# Nanobody against a RelE/ParE family toxin: interface notes

## The starting design and how it sits

The target is a RelE/ParE family toxin from Gammaproteobacteria, the toxin half of a type II toxin-antitoxin system. The binder is a nanobody of 121 residues. Every structure and every effect on binding described here was computed, not measured, and whether any of these designs really binds is unknown.

Target sequence: MKTVVETENFEKKSNKIWTESEKEDFITWIAVRYKDGDVISGAQGVRKVRWRQGHSGKSGGVRVIYFNYLDDGEVWLLDIYPKNQQDNIKPTDAKKLKGDAK

Starting nanobody: QVQLVESGGGLVQAGGSLRLSCAASGFTISTYATHWYRQAPGKEREWVAAIFPVGDRTHYADSVKGRFTISRDNAKNTVYLQMNSLKPEDTAVYYCNVKRYLGGGEILSYWGQGTQVTVSS

Predicted complex (target, then binder):
Amino acid sequence: MKTVVETENFEKKSNKIWTESEKEDFITWIAVRYKDGDVISGAQGVRKVRWRQGHSGKSGGVRVIYFNYLDDGEVWLLDIYPKNQQDNIKPTDAKKLKGDAK
Amino acid sequence: QVQLVESGGGLVQAGGSLRLSCAASGFTISTYATHWYRQAPGKEREWVAAIFPVGDRTHYADSVKGRFTISRDNAKNTVYLQMNSLKPEDTAVYYCNVKRYLGGGEILSYWGQGTQVTVSS
């Protein structure tokens, strides 16, 4: 089982987007399914995954940016944003989030 | 005391159906993420499906999508795995697992004892 680490950036942004229960649903899922997210080309293994809560059928859902550190057994949650507020993250920004986090 | 008990396993012919139950006692299963795993002899344990508290959201492994359905009955404190169109490769011990995030990177995880499913050709 992977340890899930919230970065300060992720914690601050997720608290504005999710209830504690919604965050718990995602964290218990990503701890097991960390390989399901798409690798962001050019971002040194940083991944993105889309997460939707039940009936969020409008432009609902979020994207979570994360990285799996194989040597530490850790999944680091780097960023989160509602899909309707931001288009695809730039690979250079994703790489910077990883570098700033660890 | 906290317990998870799987049941409903058995021998079934290919193309048949089984419904597995994961009955919880000592806690409220609807507040936990519930996962089904399976392990065939000589293989690593494989994730199968999950149901989550918020919105009863479900997820499935590609190998079972369209054939298996996970559901929860809150009144019976039980999660089910309906398995249809069973194939010999579905033969395994099926395990129920519940998870809850405690914060600070800590995830609580409890396992049942498992129930054997055998699919004959």
């Amino acid at each position: 089982m992977k340890t899930v680490v919230e970065t300060e950036n992720f914690e601050k942004k997720s608290n504005k987007i999710w209830t504690e229960s919604e965050k718990e649903d995602f964290i218990t899922w990503i701890a097991v399914r960390y390989k399901d997210g798409d690798v962001i080309s050019g971002a040194q293994g940083v991944r993105k995954v889309r997460w939707r809560q039940g009936h969020s059928g409008k432009s609902g859902g979020v994207r979570v940016i994360y990285f799996n550190y194989l040597d530490d057994g850790e999944v680091w949650l780097l960023d989160i944003y509602p899909k309707n507020q931001q288009d695809n993250i730039k690979p250079t920004d994703a790489k910077k989030l990883k570098g700033d986090a660890k | 005391q906290v317990q998870l008990v799987e049941s409903g396993g058995g021998l079934v012919q290919a193309g048949g159906s089984l419904r597995l139950s994961c009955a919880a006692s000592g806690f409220t299963i609807s507040t936990y993420a519930t996962h089904w795993y399976r392990q065939a002899p000589g293989k690593e344990r494989e994730w199968v499906a999950a149901i989550f508290p918020v919105g009863d959201r479900t997820h499935y492994a590609d190998s079972v999508k369209g054939r298996f359905t996970i559901s929860r009955d809150n009144a019976k404190n039980t999660v089910y795995l309906q398995m249809n169109s069973l194939k010999p490769e579905d033969t395994a011990v099926y395990y129920c697992n519940v998870k809850r995030y405690l914060g600070g990177g800590e995830i609580l995880s409890y396992w049942g004892q498992g129930t054997q499913v055998t699919v004959s050709s």

Residues are numbered sequentially along each chain, not by an antibody scheme.

The starting design sat on the target's helical stretch from S21 to R33, reaching the strand near E6 and the W51-R52 edge. In CDR2, F52 packed on the target's D25, W29 and W51, V54 lay against S21, E22 and D25, and R57 and H59 met W51. In CDR3, K99 lay on T28 and V32, R100 paired with E24, Y101 bridged E6, E24 and I27, and I107 covered M1. Framework W47 touched V32 and R33.

Each mutant below was built from the best design so far, and its changes were carried forward only if it was predicted to bind more strongly.

## CDR2 over D25 and W51

Mutant 1 combined F52->N and R57->K. F52 had packed on the target's D25, W29 and W51; R57 had packed on W51 and hydrogen-bonded to the backbone of R52. Predicted affinity fell sharply, and the starting design stayed the best. The model found no reliable placement, so there are no new contacts to read. Losing the aromatic ring beside two tryptophans is a likely part of the cost.

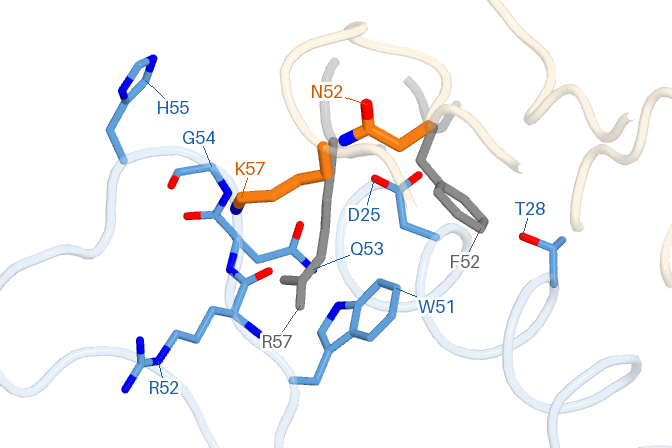
Changes R57->K and F52->N laid onto the earlier design's pose, near the target's D25, W51, R52 and Q53; old side chains gray, new ones orange, target residues blue. Each close-up shows one of several predicted models, with close polar atoms joined by dashes; only those that persist from model to model count as bonds in the text.

Mutant 2 paired F52->Y with P53->A. The old P53 had only grazed the target's D25. This version was expected to be a weaker binder, and it was set aside. Y52 still packed on D25 and W29 but no longer on W51, while A53 gained a backbone hydrogen bond to D25. R100 also lost its packing on E24. The added hydroxyl may have suited the W51 side poorly, though two changes were made at once.

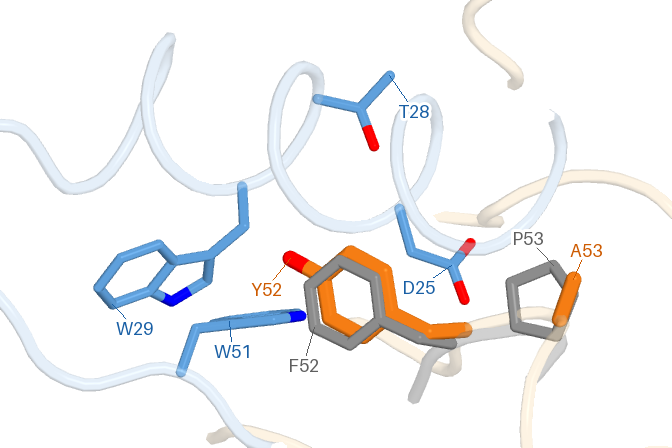
Changes F52->Y and P53->A, with the target's D25, T28, W29 and W51.

## CDR3 around E6, E24 and M1

Mutant 3 carried T31->L, Y101->D and I107->F. T31, in CDR1, had brushed the target's E24; Y101 had hydrogen-bonded to E6 and packed on E24 and I27, with a backbone hydrogen bond to E24; I107 had packed on M1. The combination was predicted to weaken binding severely, and the best design so far did not change. No trustworthy pose emerged. One plausible problem is D101, a negative charge placed close to the target's E6 and E24.

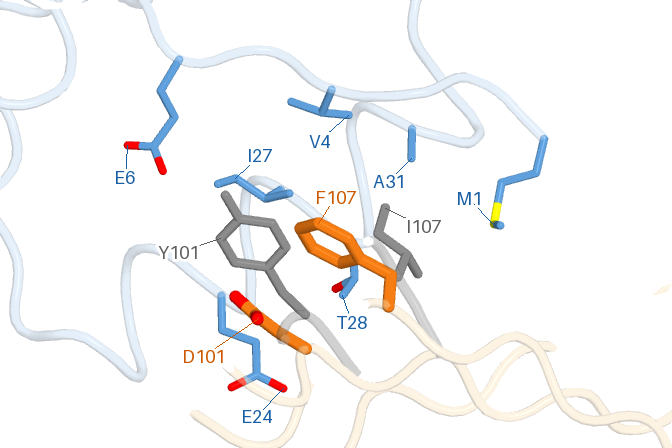
Changes I107->F and Y101->D laid onto the earlier design's pose, around the target's M1, E6, E24 and I27.

Mutant 4 brought together F52->D, R100->K and I107->T. F52 was the aromatic contact with the target's D25, W29 and W51, R100 held a salt bridge with E24, and I107 sat on M1. Predicted affinity was far lower, so none of the three was kept. Again the interface could not be placed with confidence. An acidic side chain near D25 would be expected to repel it, but the three effects cannot be separated.

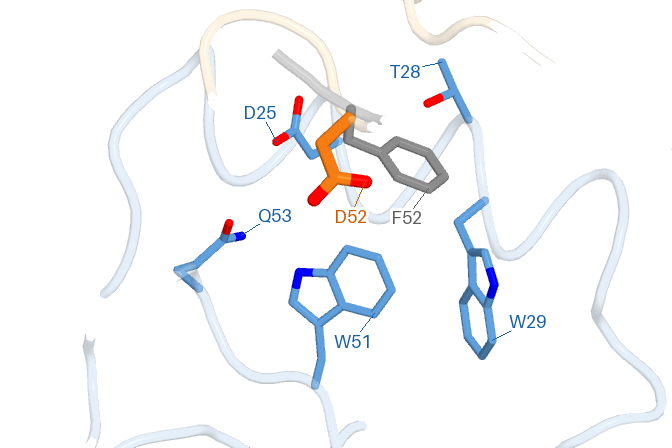
Change F52->D laid onto the earlier design's pose, with the target's D25, W29, W51 and Q53.

Mutant 5 joined A33->V in CDR1 to R100->Y in CDR3. A33 had made slight contact with the target's T28, and R100 had paired with E24. The two together were expected to hurt badly, leaving the starting design in place. The model offered no dependable contacts. Tyrosine lacks the positive charge that had faced E24, which may explain part of the drop.

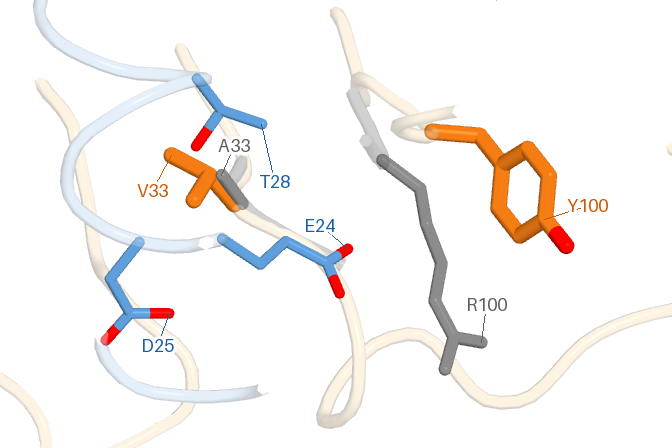
Changes R100->Y and A33->V laid onto the earlier design's pose, beside the target's E24, D25 and T28.

Mutant 6 tested R57->M with Y101->R. R57 had reached the target's W51 and the backbone of R52, while Y101 had joined E6, E24 and I27. Binding was predicted to weaken greatly, and both changes were dropped. With no settled pose, the contacts give no explanation. A positive charge near E6 and E24 might have looked favorable, so the lost aromatic ring at 101 could matter more.

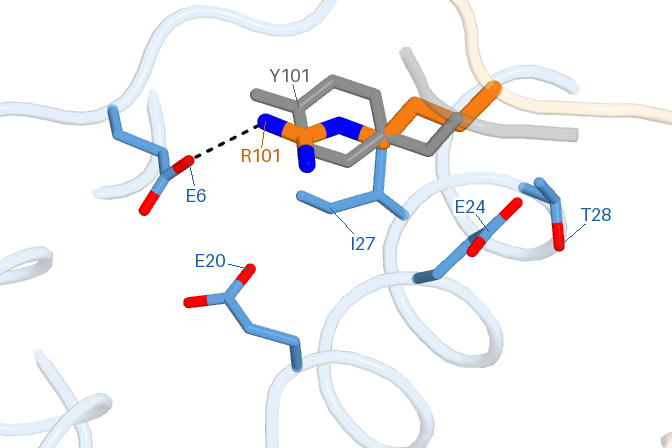
Change Y101->R, with the target's E6, E20, E24, I27 and T28.

## CDR2 and CDR3 side by side

Mutant 7 combined P53->R, K99->L and G105->R. P53 had touched the target's D25 only lightly, K99 had packed on T28 and V32, and G105 had skimmed T3 and V4. Predicted affinity rose, and all three changes were carried forward. R53 formed a salt bridge with E24 and a backbone hydrogen bond to D25; L99 packed on M1 and T28; R105 packed on T3 and V5 and paired with E74. R100 let go of E24. The two new arginines probably helped by meeting acidic residues, but no single change can be credited.

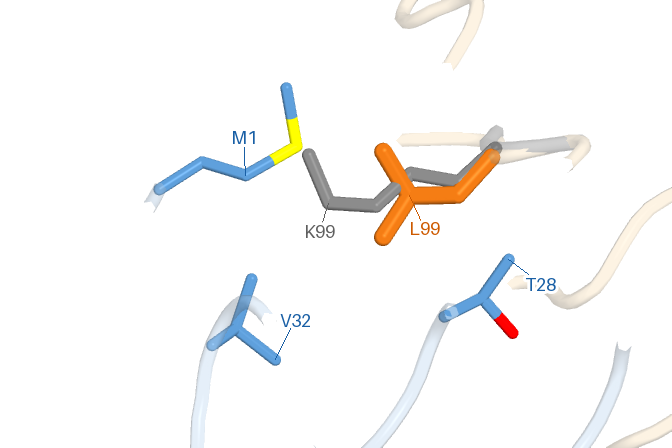
Change K99->L, with the target's M1, T28 and V32.

Mutant 8 made R53->K, L99->I and I107->R. R53 had paired with the target's E24, L99 had lain on M1 and T28, and I107 on M1. The result was predicted to be a much weaker binder, and the best design so far stood. K53 kept the salt bridge with E24, whereas I99 held only M1 and R107 made only faint contact with M1, K2 and T3. Y101 lost its hydrogen bond to E6. A charged side chain in place of an oily one at M1 is one likely cost.

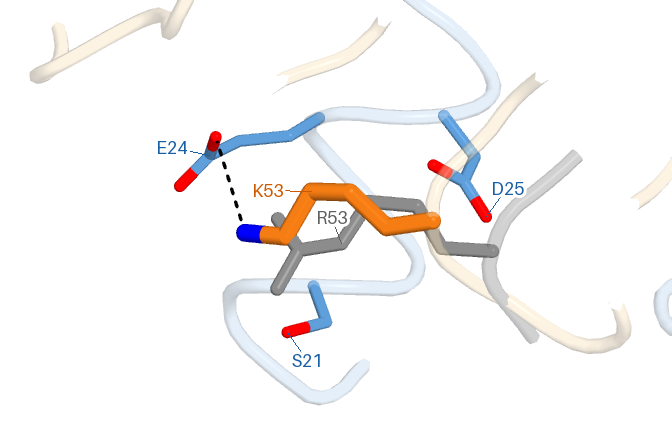
Change R53->K, with the target's S21, E24 and D25.

Mutant 9 paired R53->I with R100->H. R53 still bridged to the target's E24, and R100 now only brushed E24 and T28. Predicted affinity was essentially unchanged, so the changes were not adopted. I53 packed on E24 and D25 and kept the backbone hydrogen bond to D25, while H100 hydrogen-bonded to E24. That new bond may have offset the lost salt bridge.

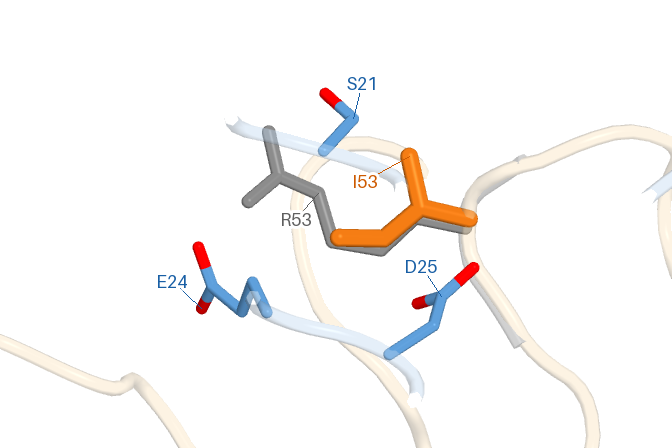
Change R53->I, with the target's S21, E24 and D25.

## CDR3 from E6 to the E74 strand

Mutant 10 held G55->Q, Y101->H and S109->L. G55 had no steady contact with the target, Y101 hydrogen-bonded to E6 and packed on E24 and I27, and S109 grazed M1. Predicted affinity dropped steeply, and the previous best was retained. H101 kept I27 and gained a backbone hydrogen bond to E24, but lost E6; Q55 and L109 made only light contacts, and I107 came off M1. The missing E6 bond probably contributed.

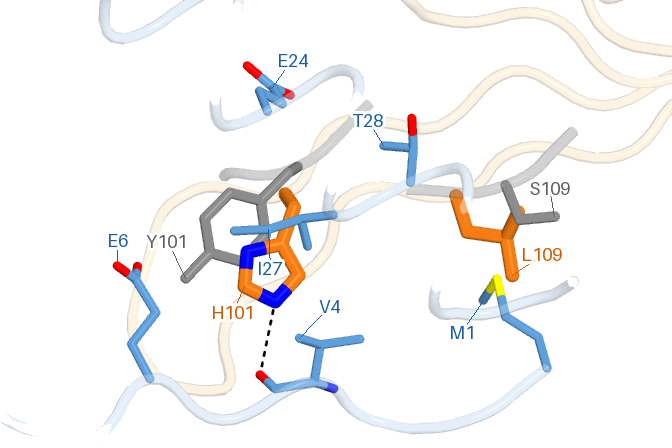
Changes Y101->H and S109->L, around the target's M1, E6, E24 and I27.

Mutant 11 changed R105->T and S109->N. R105 had packed on the target's T3 and V5 and formed a salt bridge with E74; S109 had barely met M1. The pair was expected to hurt, and neither was kept. T105 retained only T3, although N109 now packed on M1. Threonine carries no charge to pair with E74, a likely reason for the loss.

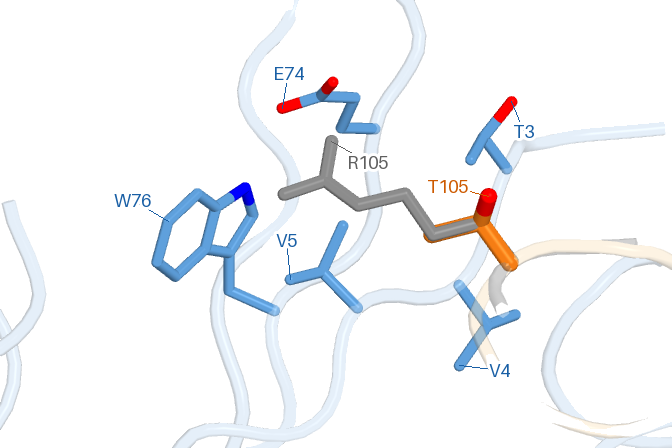
Change R105->T, with the target's T3, V5, E74 and W76.

## CDR2 along the W51-Q53 edge

Mutant 12 combined R57->K and L99->M. R57 had packed on the target's W51 and R52 and hydrogen-bonded to the R52 backbone; L99 had covered M1 and T28. It was predicted to bind more weakly, so the best design so far was unchanged. K57 kept W51 and the backbone hydrogen bond but not the packing on R52, and M99 added V32. These contacts do not clearly explain the fall.

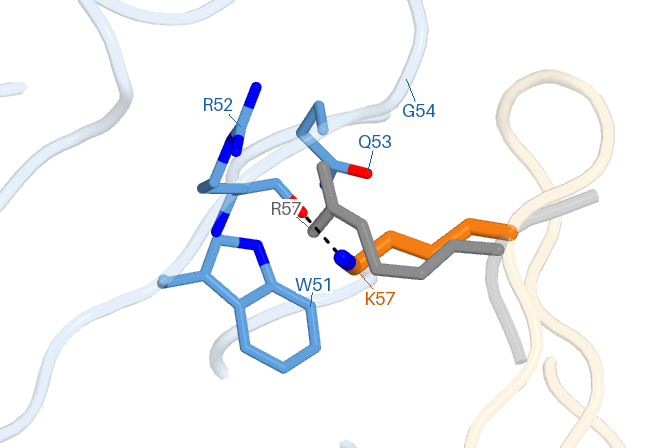
Change R57->K, with the target's W51, R52, Q53 and G54.

Mutant 13 put together F52->S, L99->I and I107->Y. F52 had packed on the target's D25, W29 and W51, L99 on M1 and T28, and I107 on M1. Predicted affinity was lower, and all three were discarded. S52 touched only D25. I99 held its contacts, and Y107 packed on T3, V4 and I27 and hydrogen-bonded to the V4 backbone. Those gains apparently did not make up for what was lost, perhaps including the bulky ring at 52.

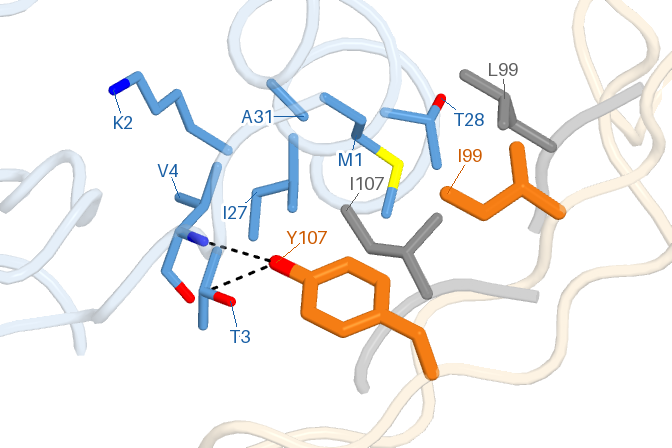
Changes I107->Y and L99->I, around the target's M1, T3, V4 and I27.

Mutant 14 introduced G55->N and R57->S. G55 had made no steady contact, while R57 had packed on the target's W51 and R52 and bonded to the R52 backbone. The pair was predicted to strengthen binding, and both changes joined the best design. N55 hydrogen-bonded to the backbone of Q53; S57 hydrogen-bonded to Q53 and packed on it, and V54 packed there too. Small polar side chains seem to suit polar Q53, though the two changes were not tested apart.

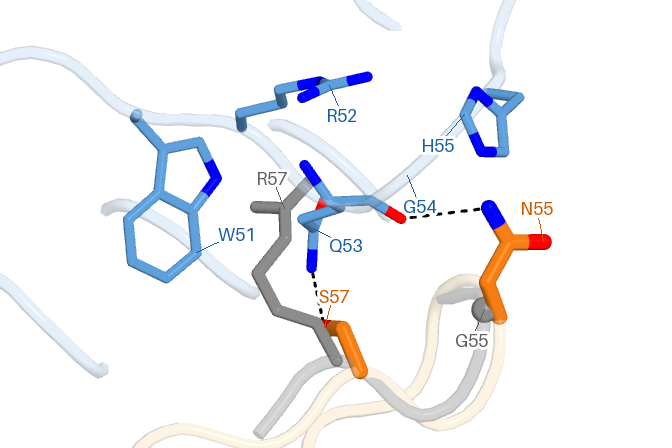
Changes R57->S and G55->N, with the target's W51, R52, Q53 and G54.

## Across the CDRs

Mutant 15 tried R53->P, L99->K and R105->G. R53 had bonded to the target's S21 and E24, with a backbone hydrogen bond to D25; L99 had packed on M1 and T28; R105 had paired with E74. It was expected to be a weaker binder, and the changes were rejected. P53 and G105 kept only slight contacts, and K99 added V32. R100 regained its salt bridge with E24, but the Q53 hydrogen bonds disappeared. Losing two charged pairings is the likeliest cost.

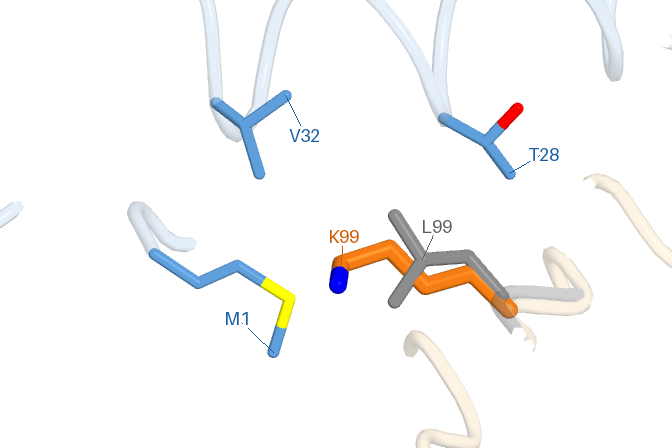
Change L99->K, with the target's M1, T28 and V32.

Mutant 16 contained S57->E, L99->M and I107->L. S57 had bonded to the target's Q53, L99 had packed on M1 and T28, and I107 on M1. Predicted affinity declined, and the best design so far held. E57 formed a salt bridge with R52, M99 added V32, and L107 stayed on M1. However, the Q53 contacts of S57, N55 and V54 were lost, which may have outweighed the new charge pairing.

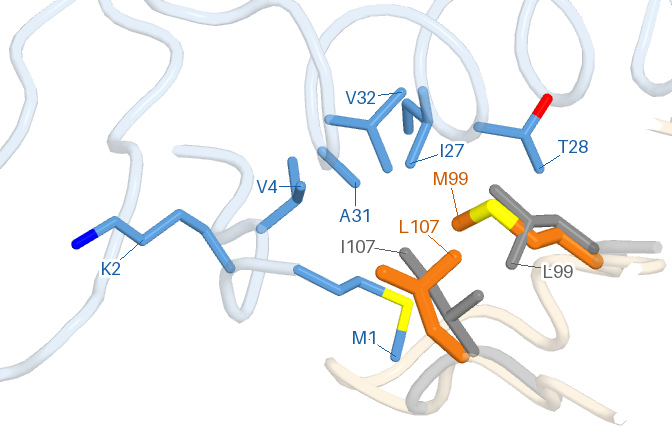
Changes L99->M and I107->L, around the target's M1, I27, T28 and V32.

Mutant 17 combined A33->I, H35->Y and F52->L. A33 and H35, both in CDR1, had only skimmed the target, at T28 and at T28 and V32; F52 had packed on D25, W29 and W51. Binding was predicted to suffer heavily, and nothing was carried forward. I33 packed on D25 and T28, and Y35 on W29 and V32, but L52 kept only W51. Losing the aromatic ring at 52 probably hurt, though the larger CDR1 side chains may also have contributed.

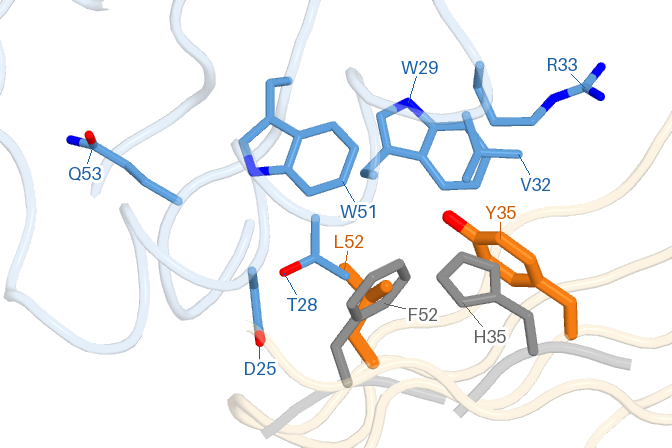
Changes F52->L and H35->Y, with the target's D25, W29, V32 and W51.

The overall best was therefore the design from mutant 14, with P53->R, G55->N, R57->S, K99->L and G105->R relative to the start. Its predicted affinity was far higher than the starting design's, and its modelled interface was moderately confident.

Final nanobody: QVQLVESGGGLVQAGGSLRLSCAASGFTISTYATHWYRQAPGKEREWVAAIFRVNDSTHYADSVKGRFTISRDNAKNTVYLQMNSLKPEDTAVYYCNVLRYLGGREILSYWGQGTQVTVSS

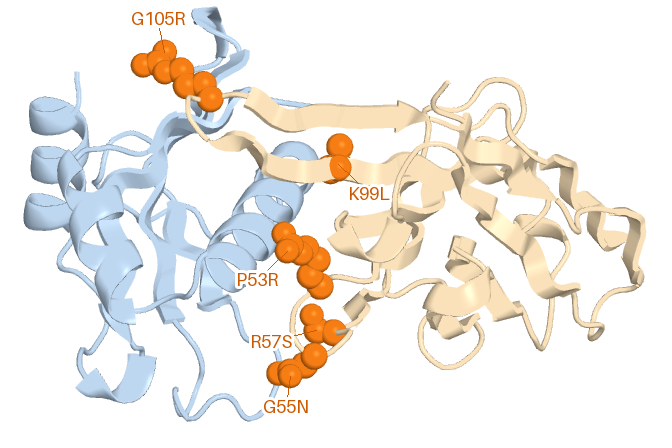
The whole final complex, target pale blue and binder pale orange, with side chains that differ from the start as orange spheres.

## What this target wants from a binder

The predictions favored an aromatic phenylalanine at 52, against the target's D25, W29 and W51. N, D, S, L and even Y all did worse there, though always alongside other changes. At 101, tyrosine spanned E6, E24 and I27, and combinations with D, R or H fell sharply.

Positive charge was useful where the target is acidic. R105 faced E74, and both mutants that removed it lost predicted affinity. R53 faced E24, but its charge was not strictly required: I53 together with H100 came out level.

Near M1 and T28, the predictions favored oily side chains: L99 and I107. Even close substitutes came with losses, but never alone, so their individual costs remain uncertain. Along the Q53 edge, N55 and S57 worked as a pair; Q55 and E57 appeared in mutants that did worse.

The main things to avoid were acidic side chains near D25, E6 or E24, loss of the ring at 52 or 101, and polar or charged replacements for I107. Enlarging A33 also looked risky, since both attempts fell far, each with other changes. W47, V54 and H59 touched the target too but were never varied, so their importance is untested.